The target is ATP synthase subunit delta from Eubacteriales.

Target sequence: MVELVSKTYASALFEVANENNQLDQLREELTFVLEMFEKHPEFYRFYITPQISKEEKKQVLQELFKSHLSIEVLNFLKIILDKRRTHDLKRIVNKYVQFVNDHNNIVEGIITTVIPLENKNKEHLENKLSNMTGKKIQLKNEIDPSIIGGILVRIGDKVIDGTIQSRLNELQKDLAQIIV

Starting minibinder: PIFTEEEIEALDPDDRALLLGFLAFLDDDDDPDDEAIVRVAAFFIRNGPDDEQARRALRRRMRRRLQ

A model of the two together, with the target as the first chain:
């Protein structure tokens, strides 16, 4: 049910944004809103609490965001309030972002390393993966020292595991088979 | 009621779906997969959910089609 709700509201926003050639702009604005909620959890609690009237919430949203958000995103946030879907906002926004990325033929992936990957090396890998897939691959670098070394790449349902941790696990498995 | 059953039945199928979606939206009785709900939400994204001029414009659009 939550997925169907997310599809409904994301589809409505996508229709308006596509009509106005604002797909990327509204994605950026909604990402900004989610970042503000993450950085300021008290503001998110304000947005979701039933103890404050919808009218007051709408006034505060208008005052805080009027210079940062398009009228379309402001109206969207107010509709989410009216329909009592504030707890679903992140899922709805993520669904909208997915629609925009699909429209733009963009696929996001995760690359895990022990230390931050240099931007030029990340771009090189993105280009190679894009040529392999026919899509525009964008990688987010995440840091996990437990892999010991190498890289782990996750793109959709594909996993490319070039970590030293994986190589050591394979060696340990092979050694267990020899010890009799 | 804002519209009579006769007025609703006189609308072509697309306008009837929009009107019924609008009424369900106001009553918090929405179906997430209903194309009518998507259209009403898009209408309010364009016009503002609290804009009385937009609500009058929607009512006027529906009544014009009934004539």
């Amino acid at each position: 049910m939550v997925e169907l709700v997310s599809k409904t509201y994301a589809s409505a926003l996508f229709e308006v944004a596509n009509e106005n050639n604002q797909l990327d702009q509204l994605r950026e604005e909604l990402t900004f809103v989610l970042e503000m909620f993450e950085k300021h959890p008290e503001f998110y609690r304000f947005y979701i609490t039933p103890q404050i009237s919808k009218e007051e919430k709408k006034q505060v949203l208008q005052e805080l965001f009027k210079s940062h958000l398009s009228i379309e995103v402001l109206n969207f946030l107010k509709i989410i309030l009216d329909k009592r879907r504030t707890h679903d906002l992140k899922r709805i926004v993520n669904k909208y972002v997915q629609f925009v990325n699909d429209h733009n033929n963009i696929v996001e992936g995760i690359i895990t390393t022990v230390i931050p990957l240099e931007n030029k090396n990340k771009e090189h890998l993105e280009n190679k993966l894009s040529n392999m897939t026919g899509k525009k691959i964008q990688l987010k670098n995440e840091i996990d020292p437990s892999i010991i070394g190498g890289i782990l790449v996750r793109i959709g349902d594909k996993v490319i595991d070039g970590t030293i941790q994986s190589r050591l696990n394979e060696l340990q498995k092979d050694l267990a088979q020899i010890i009799v | 009621p804002i519209f009579t059953e006769e007025e609703i039945e006189a609308l072509d199928p697309d306008d009837r779906a929009l009107l019924l979606g609008f009424l369900a939206f106001l009553d918090d009785d929405d179906d997430p997969d209903d194309e009518a709900i998507v259209r009403v939400a898009a209408f309010f994204i364009r016009n503002g959910p609290d804009d009385e001029q937009a609500r009058r414009a929607l009512r006027r659009r529906m009544r014009r089609r009934l004539q």

All structures and outcomes here are computed predictions, with no laboratory measurement behind them.

## Variant 1

Here D28G + D34P + F44L raises the binder's predicted affinity. P34, in helix 3, gains a contact with target L4 as neighbouring D33 loses one, and L44 rests against target I79 as the phenylalanine did. In the loop, G28 gives up salt bridges to target K83 and R84. No replacement can be credited individually, but all three enter the parent sequence, the best design so far, on which each new variant is built.

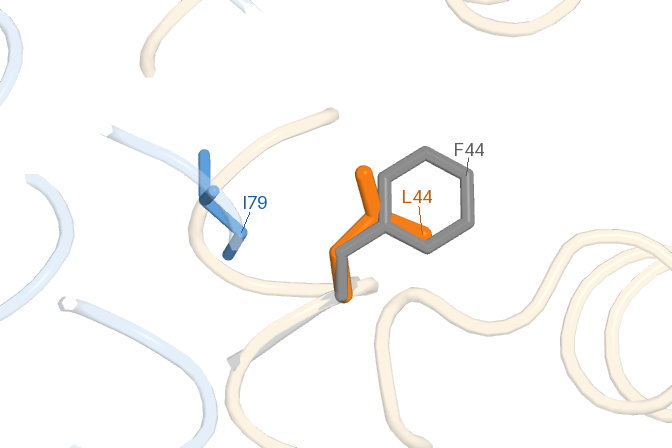
F44L beside target I79, with the old side chain in gray, the new one in orange and the target in blue. Dashes in these pictures mark polar contacts in a single prediction; the text counts only contacts that most of the models share.

## Variant 2

Carrying A42V + G48S + P49F, the binder is expected to be far weaker than the parent sequence. Binder A42 and G48 only graze the target, while the loop residue P49 lies against target N75, K78 and I79. The variant has no reliably modelled pose, so its contacts are unknown. All three replacements add bulk, which may crowd the end of helix 3.

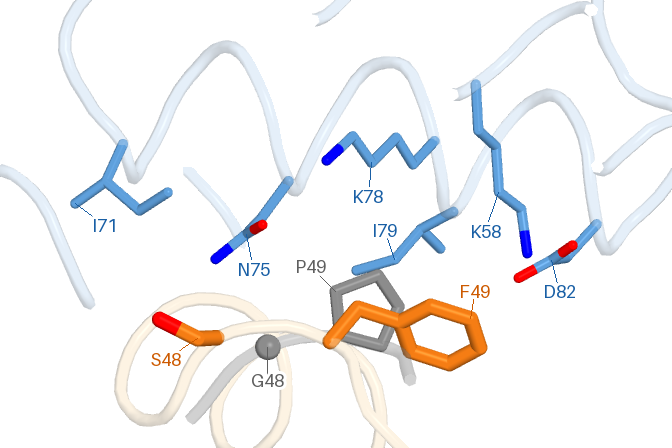
P49F and G48S with target residues including N75, K78 and I79.

## Variant 3

D31E + L44F + I45V greatly weakens predicted binding, leaving the pose uncertain. In the parent sequence, loop residue D31 pairs with target K83 and R85, and I45 on helix 3 nestles among target A12, L13, V16, E72 and F76. The starting design accommodated F44, so suspicion falls more on the longer acid at 31 or the shorter side chain at 45.

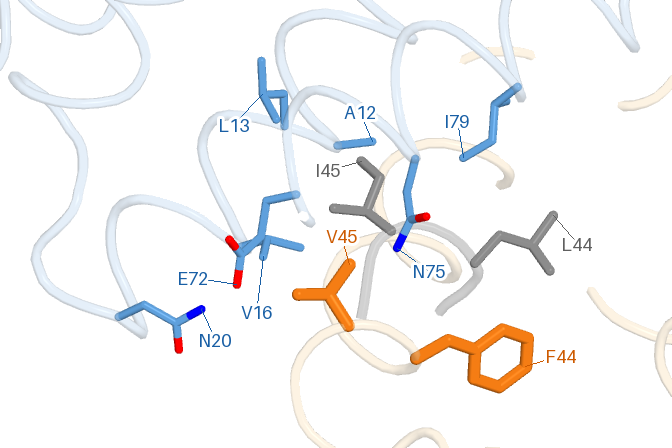
I45V and L44F laid onto the earlier pose, near target L13, V16 and I79.

## Variant 4

In the F25A + D31S + V38P variant, the modelled association is much weaker than in the parent sequence, and no dependable pose emerges. The binder loses the helix 2 ring that lay on target I79 and K83, along with the charge at 31. Proline, which cannot donate a backbone hydrogen bond, may also distort helix 3 where V38 met target T8, S11 and A12.

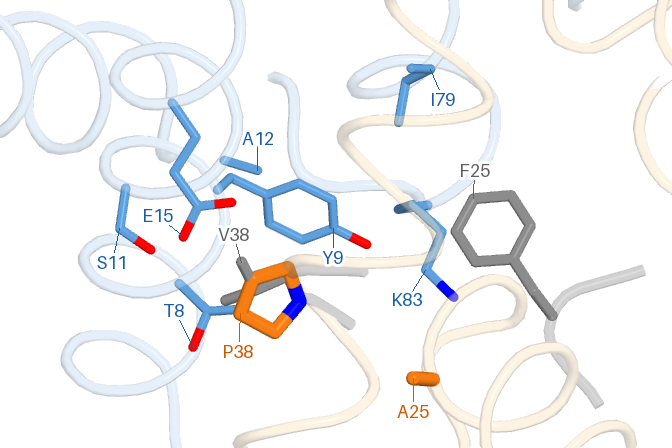
V38P and F25A with target residues including T8, A12, I79 and K83.

## Variant 5

Under G48R, predicted affinity falls sharply, and the binder can no longer be placed with confidence. Its G48 makes only glancing contact with target N75. As serine here also belonged to a much weaker prediction, the loop may need glycine's backbone freedom or lack room for a side chain.

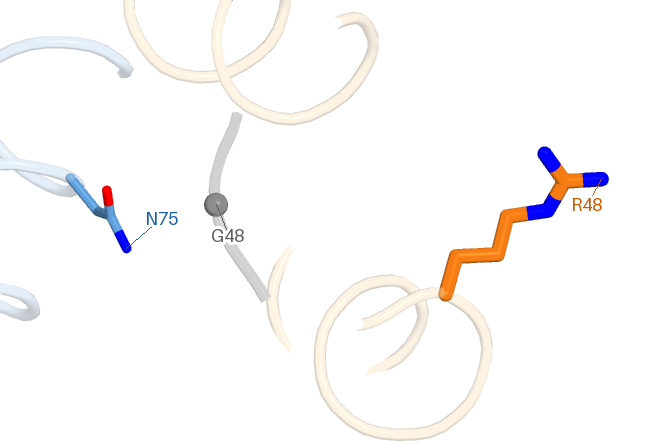
G48R laid onto the earlier pose, beside target N75.

## Variant 6

Here A41V raises predicted binding. The alanine on helix 3 scarcely reached target Y9, A12 and I79, whereas valine packs against all three. Its extra methyl groups probably fill a hydrophobic gap, outweighing the contacts lost between binder F25 and target I79 and between binder I45 and target A12. V41 joins the parent sequence.

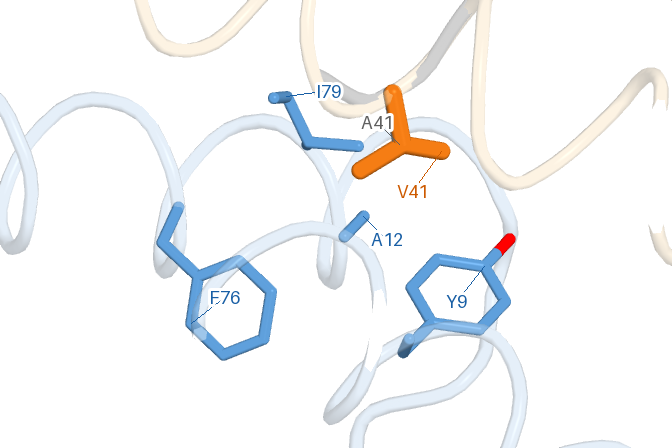
A41V among target Y9, A12, F76 and I79.

## Variant 7

Carrying E6A, the binder is expected to bind about as well as the parent sequence. Neither side chain at this helix 1 position engages the target consistently. A salt bridge appears between binder D30 and target K83 without evident benefit, and E6 stays.

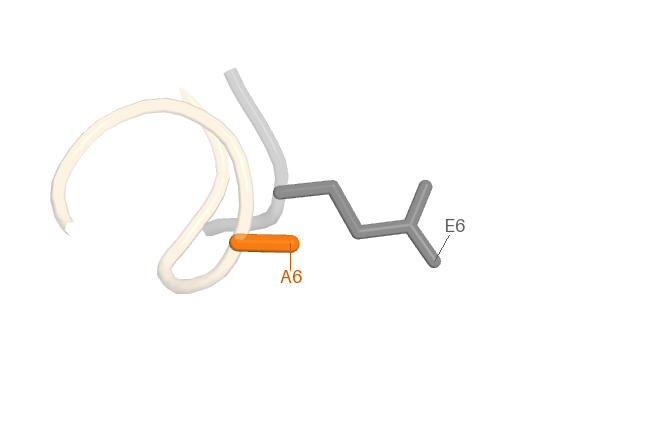
E6A, with no target residue near enough to be drawn.

## Variant 8

I45Y severely weakens predicted binding, and the model finds no convincing pose. Binder I45 fits against target L13, V16, E72 and F76, with a backbone hydrogen bond to N75. Tyrosine's rigid, hydroxyl-tipped ring is probably too bulky for this largely hydrophobic pocket.

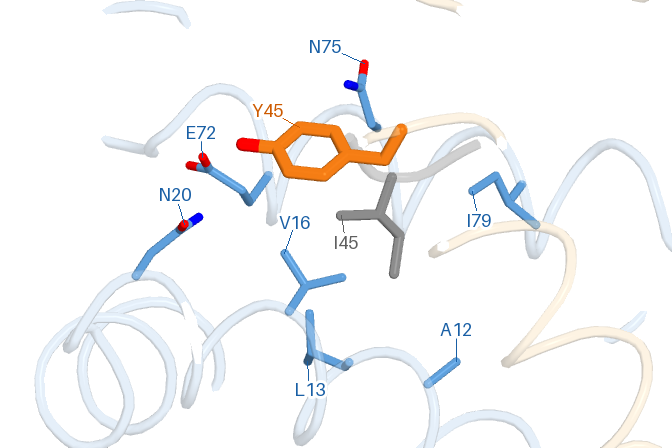
I45Y laid onto the earlier pose, near target L13, V16, E72 and N75.

## Variant 9

In the L18F + E35D + I37T variant, the modelled association is stronger than in the parent sequence. T37 on helix 3 keeps isoleucine's contact with target T8 and adds Y9, polar neighbours that may suit its hydroxyl. Binder positions 18 and 35 make no lasting target contact before or after. Elsewhere, binder F25 regains target I79, the G28 backbone hydrogen-bonds to target K83, and binder D29 pairs with target R84. The source of the gain is unresolved, and all three replacements are kept.

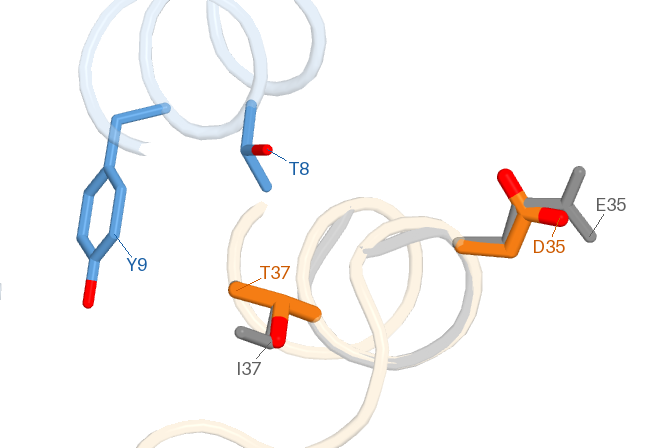
I37T and E35D, with target T8 and Y9.

## Variant 10

Under D27A + D30V + V38A, predicted affinity hardly moves. Binder position 27 stays clear of the target, and 30 merely brushes target K83 as either residue. Alanine at 38 gives up most of valine's packing on target T8, S11 and A12, suggesting that this contact is dispensable. The parent sequence is unchanged.

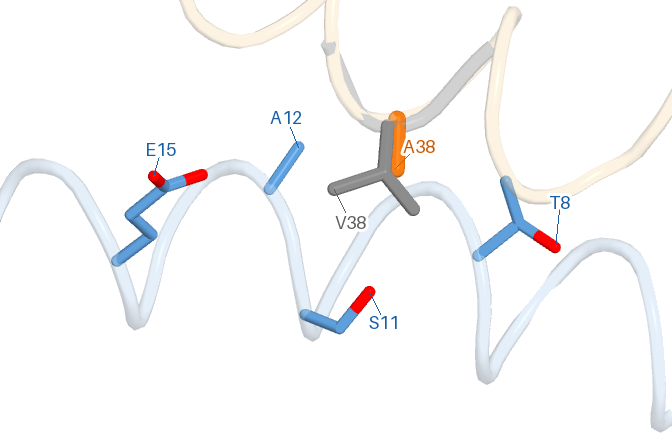
V38A opposite target T8, S11, A12 and E15.

## Variant 11

Here L20Q + L26M + V38A raises predicted binding. A38 again makes only light contact, positions 20 and 26 on helix 2 have no persistent target partner before or after, and binder D29 loses its salt bridge to target R84. The contacts do not explain the gain. Since V38A also appeared in a neutral variant, the helix 2 replacements may contribute indirectly. All three pass into the parent sequence.

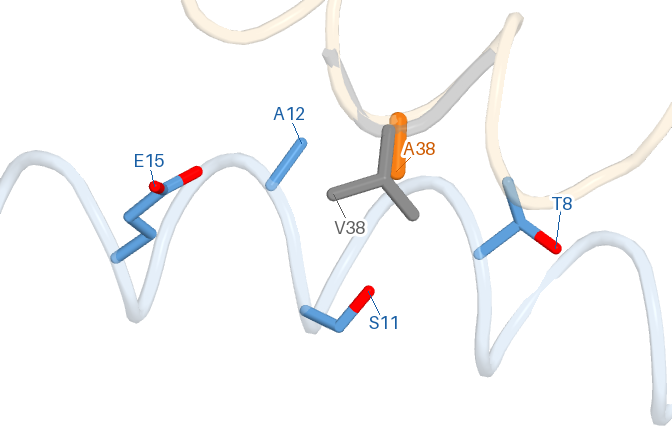
V38A in this variant, beside target T8, S11, A12 and E15.

## Variant 12

Carrying D30L + D31A + I45A, the binder is expected to be far weaker than the parent sequence, with no trustworthy pose. Binder D30 contributed little contact, but D31 hydrogen-bonded to and packed against target Y9 while bridging K83 and R85. Alanine can make neither the hydrogen bond nor the salt bridges, and at 45 it would leave the pocket mostly empty. Either loss could account for the result.

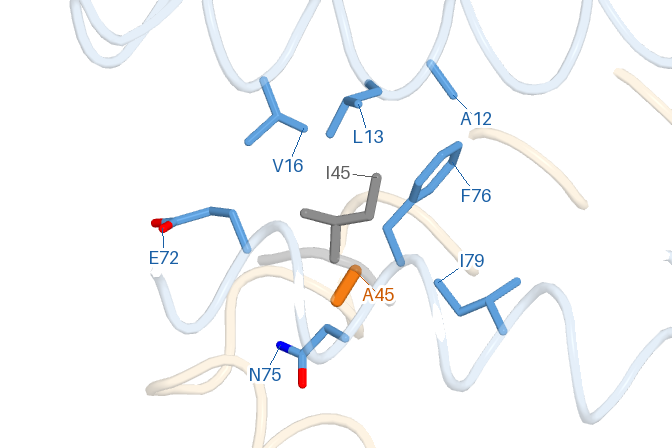
I45A laid onto the earlier pose, near target L13, V16, E72 and F76.

## Variant 13

D30Q + L44N + I45M has essentially no effect on predicted binding. M45 reproduces isoleucine's contacts with target L13, V16, E72, F76 and N75, presumably because a flexible hydrophobic chain can adapt to the pocket. N44 still meets target I79 despite being polar, although binder F25 loses that contact, and Q30 stays marginal. None of the replacements is retained.

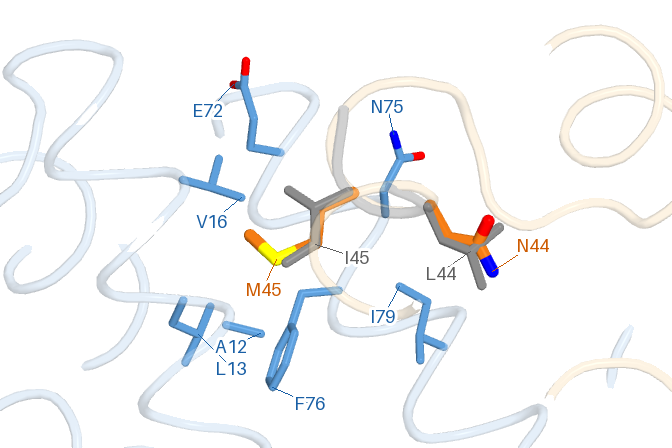
I45M and L44N with target residues including L13, V16, F76 and I79.

## Variant 14

In the F25V + L44I + P49S variant, the modelled association is much weaker than in the parent sequence. Binder V25 keeps its packing and backbone hydrogen bond with target K83 but misses I79. S49 retains target N75 while losing K78 and I79. Binder D31 also stops packing on target Y9, though A42 gains target A12. Since I44 preserves leucine's contact, the likelier cause is reduced cover of target I79 from positions 25 and 49.

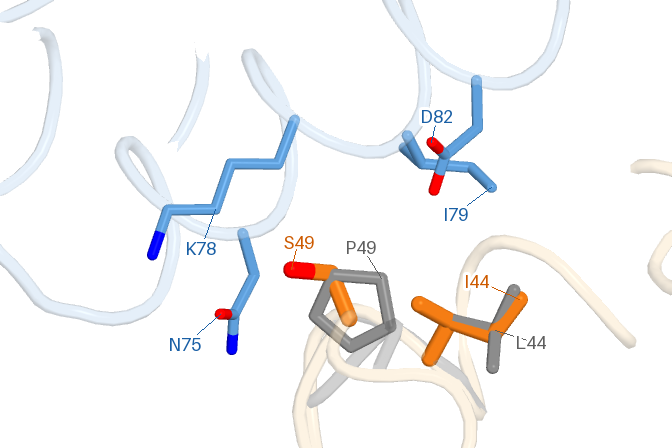
P49S and L44I near target N75, K78, I79 and D82.

## Variant 15

Under D31N, predicted affinity moves downward. Asparagine is nearly the same shape as aspartate but uncharged, and it holds none of the contacts with target Y9, K83 and R85. Binder F25, T37 and V41 also lose target I79, Y9 and F76, respectively. New contacts from binder D30 to target R85 and from A42 to target A12 do not compensate. The charge at 31 appears to anchor the loop, and D31 stays.

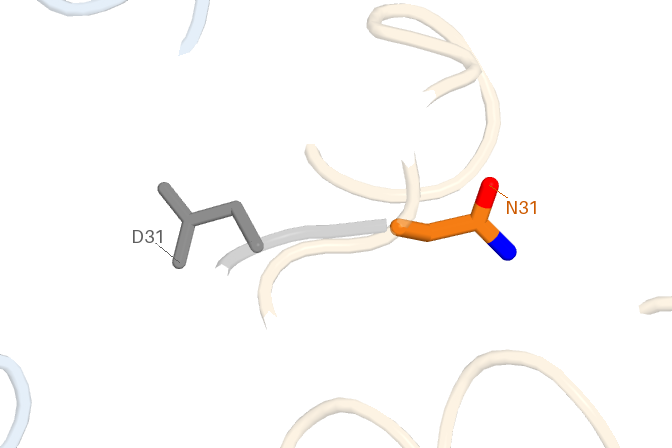
D31N, with the old binder laid onto the new pose and no target residue near enough to be drawn.

## What the target favors

The best design overall is variant 11, which has a confidently modelled interface and is predicted to bind far better than the start. It carries L18F + L20Q + L26M + D28G + D34P + E35D + I37T + V38A + A41V + F44L.

Final sequence: PIFTEEEIEALDPDDRAFLQGFLAFMDGDDDPDPDATARVVAFLIRNGPDDEQARRALRRRMRRRLQ

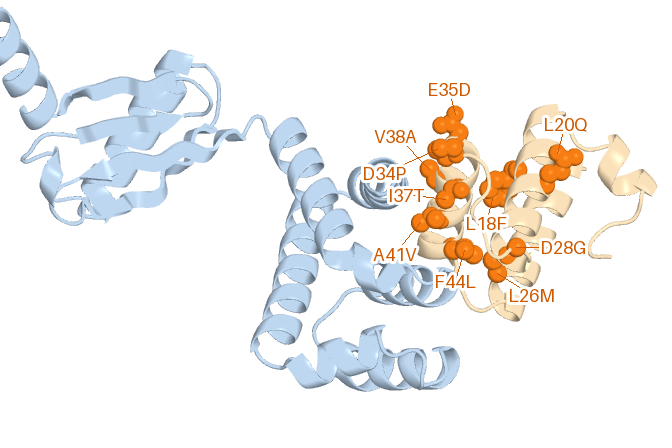
The final complex, with the target pale blue, the binder pale orange and side chains that differ from the start as orange spheres.

The predictions favor a hydrophobic face on binder helix 3 with closely matched side chains. Valine suits position 41, against target Y9, A12, F76 and I79. Position 45 takes isoleucine or methionine against target L13, V16 and F76. Binder F25 and P49 cover target I79, while position 44 beside them accepts leucine or asparagine. P34 and T37 extend the interface to target L4, T8 and Y9, though neither was tested alone.

Among charged residues, the predictions favor aspartate at binder position 31, facing target Y9, K83 and R85. Binder R46 pairs with target E15 and E19 but was never varied. Positions 6, 27 and 30 appear permissive, and alanine suffices at 38.

The clearest replacements to avoid are tyrosine at 45, arginine for G48 and asparagine for D31. Shrinking 25 or 45, replacing P49 and putting proline at 38 also look unfavorable, although that evidence comes only from combined replacements.